Biochemist: Our target is RNA polymerase subunit sigma-70 from Bacteroidales: MDENFDFEQIFKAYYTQLYCFAKQMIIDEQECHDIVCEAYEDVWRNISTIRKETVKAYLYACVRNKSINRLRHRNTHRQYLEYCKKMTDPYAHNDELNERLERERLINEAVETMKPPIGDVLRACFIDGKKYAEIAQEMGISLSLVKKYMVKAMANIRENIQKRLKS

The starting antibody Fv is: VH: EVQLQESGPGLVKPSETLSLTCTVSGFSLTSYYVSWVRQPPGKGLEWLGVMFLSGSAAYNSVFKSRLTISKDNSKNQVSLKLSSVTAADTAVYYCARSGLFRPVLDYWGQGTLVTVSS VL: DIVLTQSPDSLAVSLGERATINCRASESLYKFDVNFLHWFQQKPGQPPKLLIYRASKRASGIPDRFSGSGSRTDFTLTISSLQAEDVAVYYCHQSLPNPQTFGGGTKVEIK

The predicted pose of the binder on its target:
């Protein structure tokens, strides 16, 4: 039996993609896991009305909205919220090709403002879709250092937004 | 090893609240759903509801007005409360596990009989 | 609610012979290219045990003599060569929400 085409395997693959998508907005990995799990809960509650052709887009919209809501409830700076909304806007319109191209463009733009290896960690996480542990192994650094670099990456994004506000 | 074990009073008086606990081991309530299912003596199986990872629940509409499912992740426990019980609520009560990616009840507790009698 | 109707209510089959149990759903259980129909075995004094999930996949540790087939609304559990330990009540179960439901059961006995 070809397990690569099994429903369960397809949904496991979506989980990884959604988790990586949530990490573009939320640094805490447990929180990203929780957001994705809540999106699957919404799918199962509404499974009778959700179509196979749209379930991927439905999941992305759920994760996007839940992530932005979490940031809003933290009194996250308004400019950072708008950056996250713009960075993830293609996913709200269910345009997978444009979503991927726009996401890569925003990430590459952000990387250009950062010193190595901070930008390398951000790219590995957001574009290559790697877990922090994978990044740590591949770069020969500790898991805690990967997390520190991600915190710095997100802080740089917030700082650049604040500077644009003053100019 | 995956295990689920139901516990609680075996006898409940009419009009009172039935209260049960499902204690799990070998898996985490942050990774799996737990459902409650009951079986009246000599009869078939009735699905009552499910506890999701988030701590929210979905209920069978027949029982929704009387039924509460809750959990405590740190104690590995899922709780069931059914209010205003009658003799019709006499049953063996089971908890059962399902995965995040498929709602299949793959592991079950041994069940606990609850008798509603004055 | 999705009603699952099992037939027959009881079945007596000679040791080593084929047992066939049917389950009919009031609505299609086919979503996302799979059927949300599962089969359970329950022996006296025991909880239900998962045999078949998603219509046709055997659960871990289930003997090859158990097989499931069917799609959408019509499903079949087959025991190809009945053994003494297969005496039990068999239930179909659908796992689409609001609510999940079970069939009425089929008691299988040795003839």
């Amino acid at each position: 039996m070809d397990e690569n085409f099994d429903f369960e395997q397809i949904f496991k693959a979506y989980y990884t993609q959604l988790y990586c998508f949530a990490k573009q907005m939320i640094i805490d990995e447990q929180e990203c896991h929780d957001i994705v799990c809540e999106a699957y809960e919404d799918v199962w509650r509404n499974i009778s009305t959700i179509r196979k052709e749209t379930v991927k887009a439905y999941l992305y919209a759920c994760v996007r909205n839940k992530s932005i809501n979490r940031l809003r409830h933290r009194n996250t700076h308004r400019q950072y919220l708008e950056y996250c909304k713009k960075m993830t806007d293609p996913y709200a319109h269910n345009d997978e090709l444009n979503e991927r191209l726009e996401r890569e463009r925003l990430i590459n733009e952000a990387v250009e403002t950062m010193k190595p290896p901070i930008g390398d960690v951000l790219r590995a996480c957001f574009i290559d879709g790697k877990k922090y542990a994978e990044i740590a192994q591949e770069m020969g650094i500790s898991l805690s250092l990967v997390k520190k670099y991600m915190v710095k990456a997100m802080a740089n994004i917030r700082e650049n937004i604040q500077k644009r506000l003053k100019s | 090893e995956v295990q689920l074990q139901e516990s609680g009073p075996g006898l409940v008086k009419p009009s009172e609240t039935l209260s049960l606990t499902c204690t799990v081991s070998g898996f985490s309530l942050t990774s799996y759903y737990v459902s409650w299912v009951r079986q009246p003596p000599g009869k078939g199986l009735e699905w009552l509801g499910v506890m999701f990872l988030s701590g929210s629940a979905a209920y069978n509409s027949v029982f929704k007005s009387r039924l509460t499912i809750s959990k405590d992740n740190s104690k590995n426990q899922v709780s069931l409360k059914l209010s205003s019980v009658t003799a019709a609520d006499t049953a063996v009560y089971y908890c059962a596990r399902s995965g995040l990616f498929r709602p299949v009840l793959d592991y079950w507790g041994q069940g606990t009989l609850v008798t509603v009698s004055s | 609610d999705i009603v699952l109707t099992q037939s027959p209510d009881s079945l007596a089959v000679s040791l080593g012979e084929r047992a066939t149990i049917n389950c009919r759903a009031s609505e299609s259980l086919y979503k996302f290219d799979v059927n949300f129909l599962h089969w359970f075995q329950q022996k006296p004094g025991q909880p239900p045990k998962l045999l078949i999930y998603r219509a046709s996949k055997r659960a871990s540790g289930i003997p090859d003599r158990f097989s499931g087939s069917g799609s959408r609304t019509d499903f079949t559990l087959t025991i190809s060569s009945l053994q003494a330990e297969d005496v039990a009540v068999y239930y179909c179960h659908q796992s689409l929400p609001n609510p999940q439901t079970f069939g009425g059961g089929t008691k299988v006995e040795i003839k």

How does it sit?

Structural biologist: All structures and binding effects here are computed, not measured. H: and L: mark the heavy and light chains, each numbered sequentially; target residues have no prefix.

The site is mostly helical. CDR-H2 meets Glu41 and Arg45, H:Tyr33 and H:Pro103 rest against Trp44, and H:Phe101 lies among Phe11, Tyr15 and Tyr40. CDR-L1 covers Phe7 and Ile47. Salt bridges join H:Arg102 to Glu8 and L:Asp33 to Lys52.

Biochemist: What about lysine in place of H:Tyr33 and arginine in place of H:Leu100?

Structural biologist: The pair is predicted to be harmful. In CDR-H1, lysine only grazes Trp44, where tyrosine packed. In CDR-H3, arginine trades Tyr40 for Tyr15 and a backbone hydrogen bond with Trp44. Lost ring packing may matter, but neither swap is isolated.

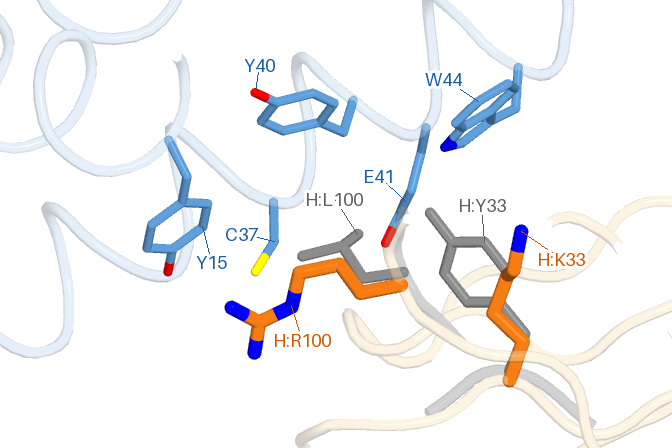
Lysine at H:33 and arginine at H:100 near Tyr15, Tyr40 and Trp44, with old side chains gray, new ones orange and target residues blue. Throughout, dashed lines are the polar contacts of just the one model drawn; a bond that most other predictions lack is treated as absent in the text.

Biochemist: And histidine in place of H:Phe52?

Structural biologist: That is predicted to be very harmful. This CDR-H2 phenylalanine lies against Glu41 and Arg45. A smaller, more polar ring may cover them poorly, though the variant cannot be placed reliably.

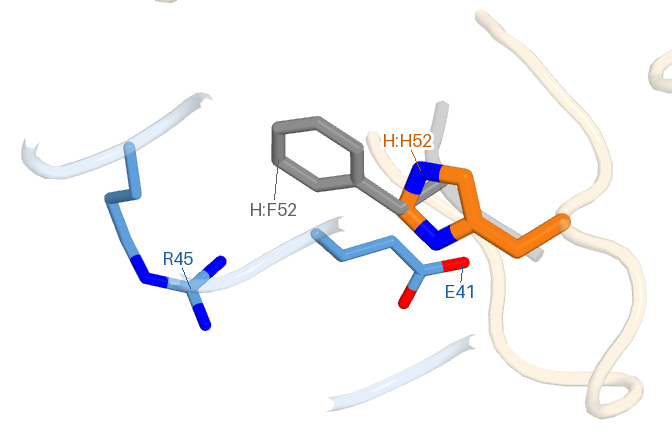
Histidine at H:52, with Glu41 and Arg45.

Biochemist: Tyrosine in place of H:Ser56?

Structural biologist: It is predicted to be harmless, with no gain, so serine stays. Hydrogen bonds to Glu41 and Arg45 give way to packing against Arg45, perhaps an even exchange.

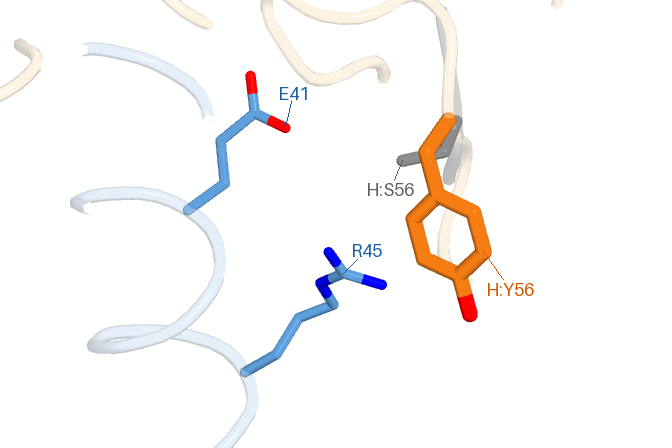
Tyrosine at H:56 beside Glu41 and Arg45.

Biochemist: How about methionine in place of H:Phe101?

Structural biologist: This CDR-H3 swap is predicted to be harmful. The ring reaches Glu8, Phe11, Lys12, Tyr15 and Tyr40, while methionine keeps only Phe11. A slender chain apparently cannot fill that broad space.

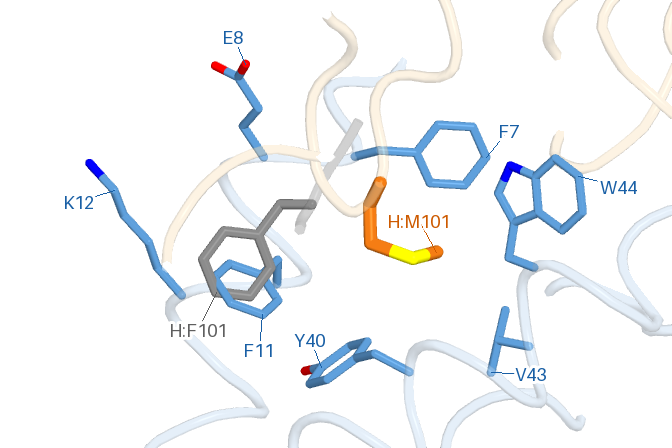
Methionine at H:101 among Glu8, Phe11, Lys12 and Tyr40.

Biochemist: Arginine in place of H:Phe52?

Structural biologist: The predicted effect is very harmful. Arginine might pair with Glu41, but could also repel Arg45, whereas phenylalanine rests against both. Without a dependable pose, that remains conjecture.

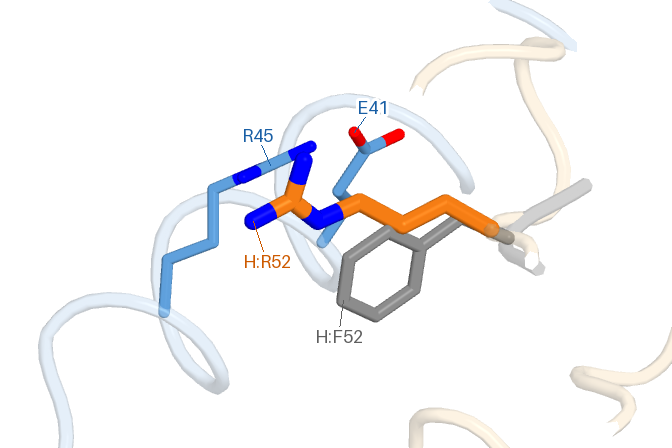
Arginine at H:52, overlaid on the earlier pose beside Glu41 and Arg45.

Biochemist: Arginine in place of H:Leu53, with leucine in place of H:Ala58?

Structural biologist: Together they are predicted to be helpful, and both enter the working design. Arginine keeps the Cys37 contact, adding a salt bridge to Asp34 and a backbone hydrogen bond with Glu41. Leucine leans on Arg45, which alanine scarcely reaches. These CDR-H2 gains seem to outweigh H:Leu100 leaving Tyr40.

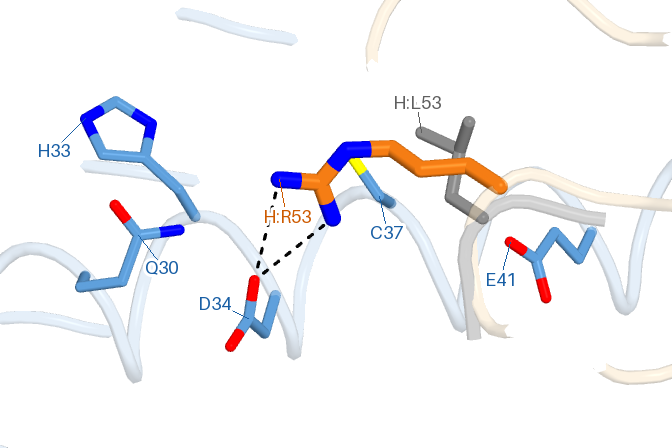
Arginine at H:53 near Asp34, Cys37 and Glu41.

Biochemist: Threonine in place of L:Lys57?

Structural biologist: That is predicted to be harmless, making little difference. Neither residue at this CDR-L2 position consistently meets the target, and lysine stays.

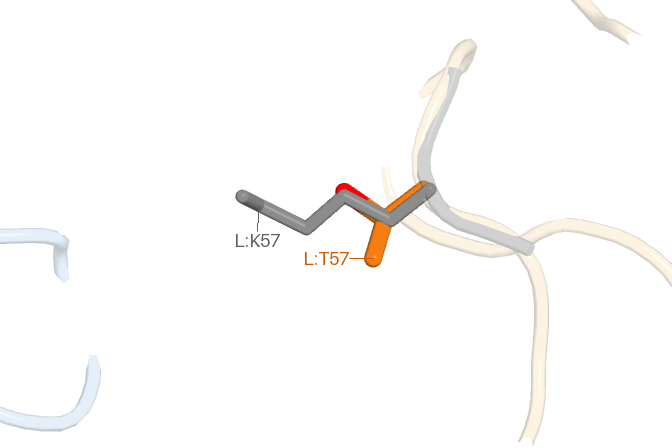
Threonine at L:57, with the old binder overlaid on the new pose and no target residue nearby.

Biochemist: What of aspartate in place of H:Ala57, glutamate in place of H:Leu58 and phenylalanine in place of L:Val34?

Structural biologist: This variant is predicted to be very harmful. Glutamate forms a salt bridge with Arg45, and phenylalanine extends valine's Phe7 contact to Phe5 and Asp6. However, H:57 loses its backbone hydrogen bond with Arg45, and H:Tyr33 and H:Phe52 leave Trp44. The new contacts may not repay that disruption.

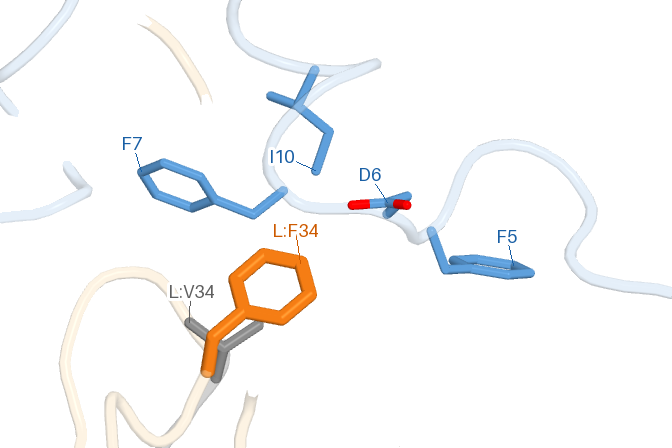
Phenylalanine at L:34 beside Phe5, Asp6 and Phe7.

Biochemist: Asparagine in place of L:Lys31?

Structural biologist: Predicted to be helpful, it joins the working design. Lysine hydrogen-bonds to the backbone of Ser48 and Ile50, asparagine to that of Ile47 and Ile50. The shorter CDR-L1 side chain may allow a closer fit, since H:Val50 and H:Leu58 now reach Trp44, and L:Leu96 meets Ser48.

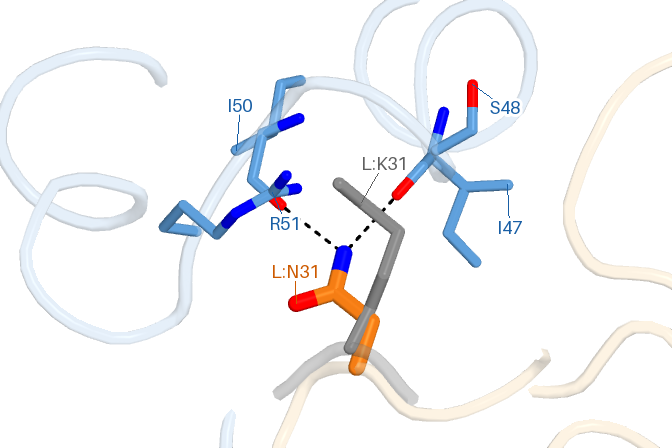
Asparagine at L:31 near Ile47, Ser48 and Ile50.

Biochemist: Tyrosine in place of L:Val34, plus glycine in place of L:Asn98?

Structural biologist: The combination is predicted to be harmful. Tyrosine merely keeps the Phe7 contact, while glycine, lacking a side chain, gives up CDR-L3's hydrogen bond to the Arg45 backbone. Either swap could be responsible.

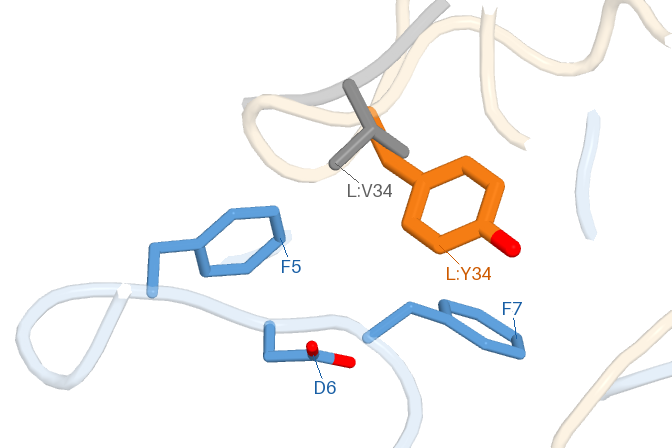
Tyrosine at L:34 near Phe5, Asp6 and Phe7.

Biochemist: Tryptophan in place of H:Phe52, tyrosine in place of H:Ser54 and histidine in place of L:Asp33?

Structural biologist: These are predicted to be very harmful together. Tryptophan keeps Glu41 and Trp44 but loses Arg45. Tyrosine reaches Asp34 and Glu38 at the expense of one hydrogen bond to Glu41. Histidine touches Lys52 without aspartate's salt bridge. Added bulk seems a poor substitute for those polar links.

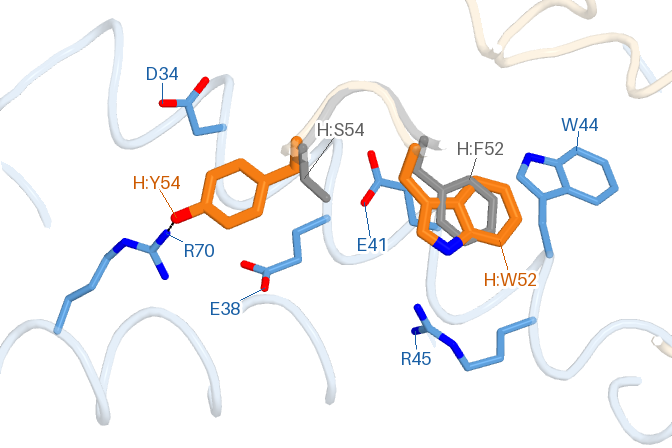
Tryptophan at H:52 and tyrosine at H:54 near Glu38, Glu41, Trp44 and Arg45.

Biochemist: Glycine in place of L:Tyr30 and arginine in place of L:Phe32?

Structural biologist: The prediction is very harmful, and the pose is uncertain. Tyrosine has no lasting target contact, but phenylalanine nestles among Phe7, Ile47, Ile50, Arg51, Lys52 and Val55. Arginine probably suits that greasy, positively edged patch badly, and glycine may loosen the loop.

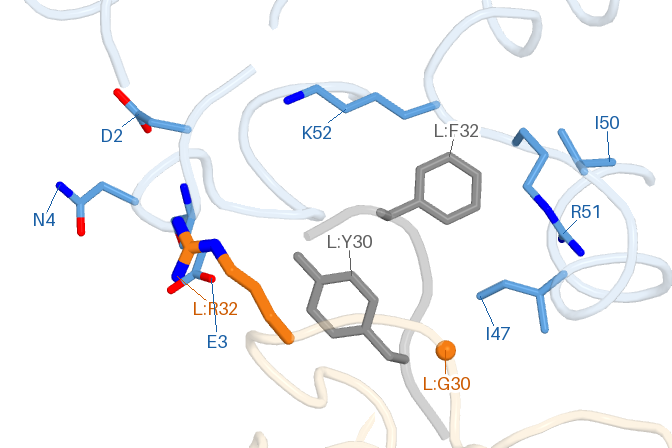
Glycine at L:30 and arginine at L:32, overlaid on the earlier pose near Ile47, Arg51 and Lys52.

Biochemist: Tyrosine in place of L:Phe36?

Structural biologist: The added hydroxyl is predicted to be harmful. This CDR-L1 ring keeps Ile47 but loses Phe7, suggesting that a polar tip fits poorly between nonpolar neighbours.

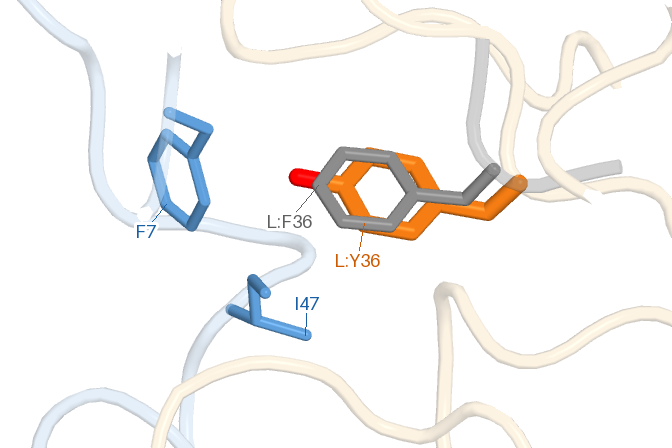
Tyrosine at L:36, with Phe7 and Ile47.

Biochemist: Lysine in place of H:Phe101, arginine in place of L:Asp33 and histidine in place of L:Arg54?

Structural biologist: That set is predicted to be very harmful. Lysine retains Glu8 and Phe11 but loses Lys12 and Tyr40. Reversing the charge at L:33 replaces the Lys52 salt bridge with an Asn4 contact, and histidine drops CDR-L2's faint touch on Asp6 and Phe7. The first two losses look the likelier causes.

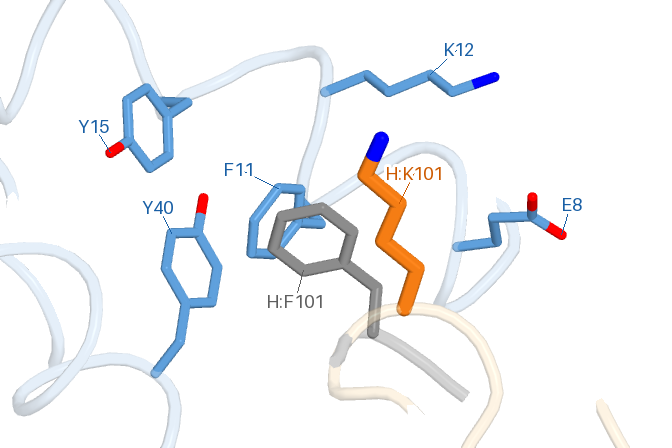
Lysine at H:101 among Glu8, Phe11, Lys12 and Tyr40.

Biochemist: Tyrosine in place of H:Arg53, methionine in place of H:Leu58 and valine in place of L:Asp33?

Structural biologist: Collectively, they are predicted to be very harmful. Tyrosine exchanges the Asp34 salt bridge for hydrogen bonds to Gln30 and Asp34 and wider packing. Methionine keeps Arg45 but loses Trp44. Valine only brushes Lys52 and cannot pair with its charge, which may contribute.

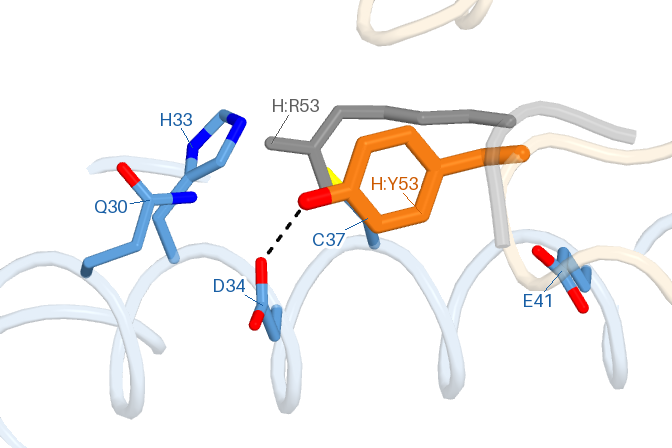
Tyrosine at H:53 near Gln30, His33, Asp34 and Cys37.

Biochemist: Methionine in place of both H:Arg53 and H:Leu100, with aspartate in place of L:Ser95?

Structural biologist: This variant is predicted to be helpful and becomes the working design. Where leucine hardly reaches Trp44, H:Met100 makes a backbone hydrogen bond with it and lies against Tyr15, Cys37 and Tyr40. H:Met53 keeps only Cys37, and L:95 in CDR-L3 still just skims Ile47. The flexible reach of H:Met100 plausibly offsets the lost Asp34 salt bridge, though its effect is not isolated.

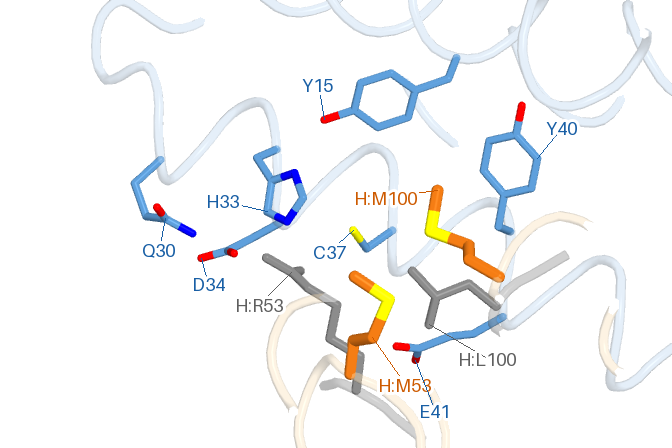
Methionines at H:53 and H:100 near Tyr15, Asp34, Cys37 and Tyr40.

Biochemist: Which design comes out best?

Structural biologist: That one, predicted to bind far better than the start: VH: EVQLQESGPGLVKPSETLSLTCTVSGFSLTSYYVSWVRQPPGKGLEWLGVMFMSGSALYNSVFKSRLTISKDNSKNQVSLKLSSVTAADTAVYYCARSGMFRPVLDYWGQGTLVTVSS VL: DIVLTQSPDSLAVSLGERATINCRASESLYNFDVNFLHWFQQKPGQPPKLLIYRASKRASGIPDRFSGSGSRTDFTLTISSLQAEDVAVYYCHQDLPNPQTFGGGTKVEIK

It carries H:Met53, H:Leu58, H:Met100, L:Asn31 and L:Asp95, and its interface is confidently modelled.

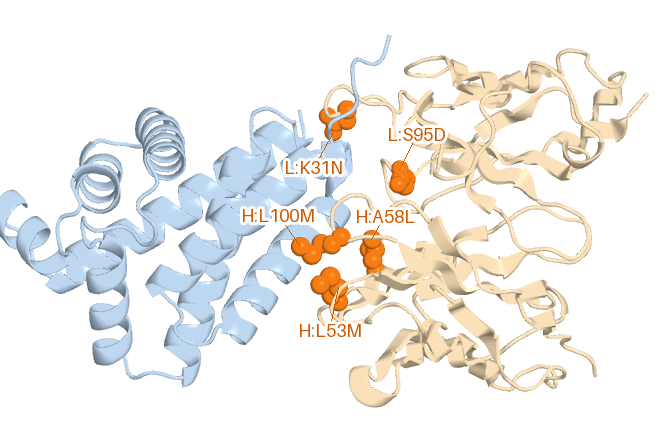
The final complex, with the target pale blue, the binder pale orange and changed side chains as orange spheres.

Biochemist: So what does this target want?

Structural biologist: The predictions favor phenylalanines at H:52 against Glu41 and Arg45, at H:101 against Phe11 and Tyr40, and at L:32 and L:36 around Phe7 and Ile47, with H:Tyr33 on Trp44. Around those rings, they favor short polar partners: H:Ser54 for Glu41, L:Asp33 for Lys52, and L:Asn31 and L:Asn98 for the target's backbone. Nonpolar chains fit at H:53, H:58 and H:100. Single swaps support the choices at H:52, H:101, L:31 and L:36; the rest are inferred from combinations.

They disfavor putting charges or polar groups in place of those phenylalanines, and every variant that gives up L:Asp33 or enlarges L:Val34 fares worse, though always alongside other swaps.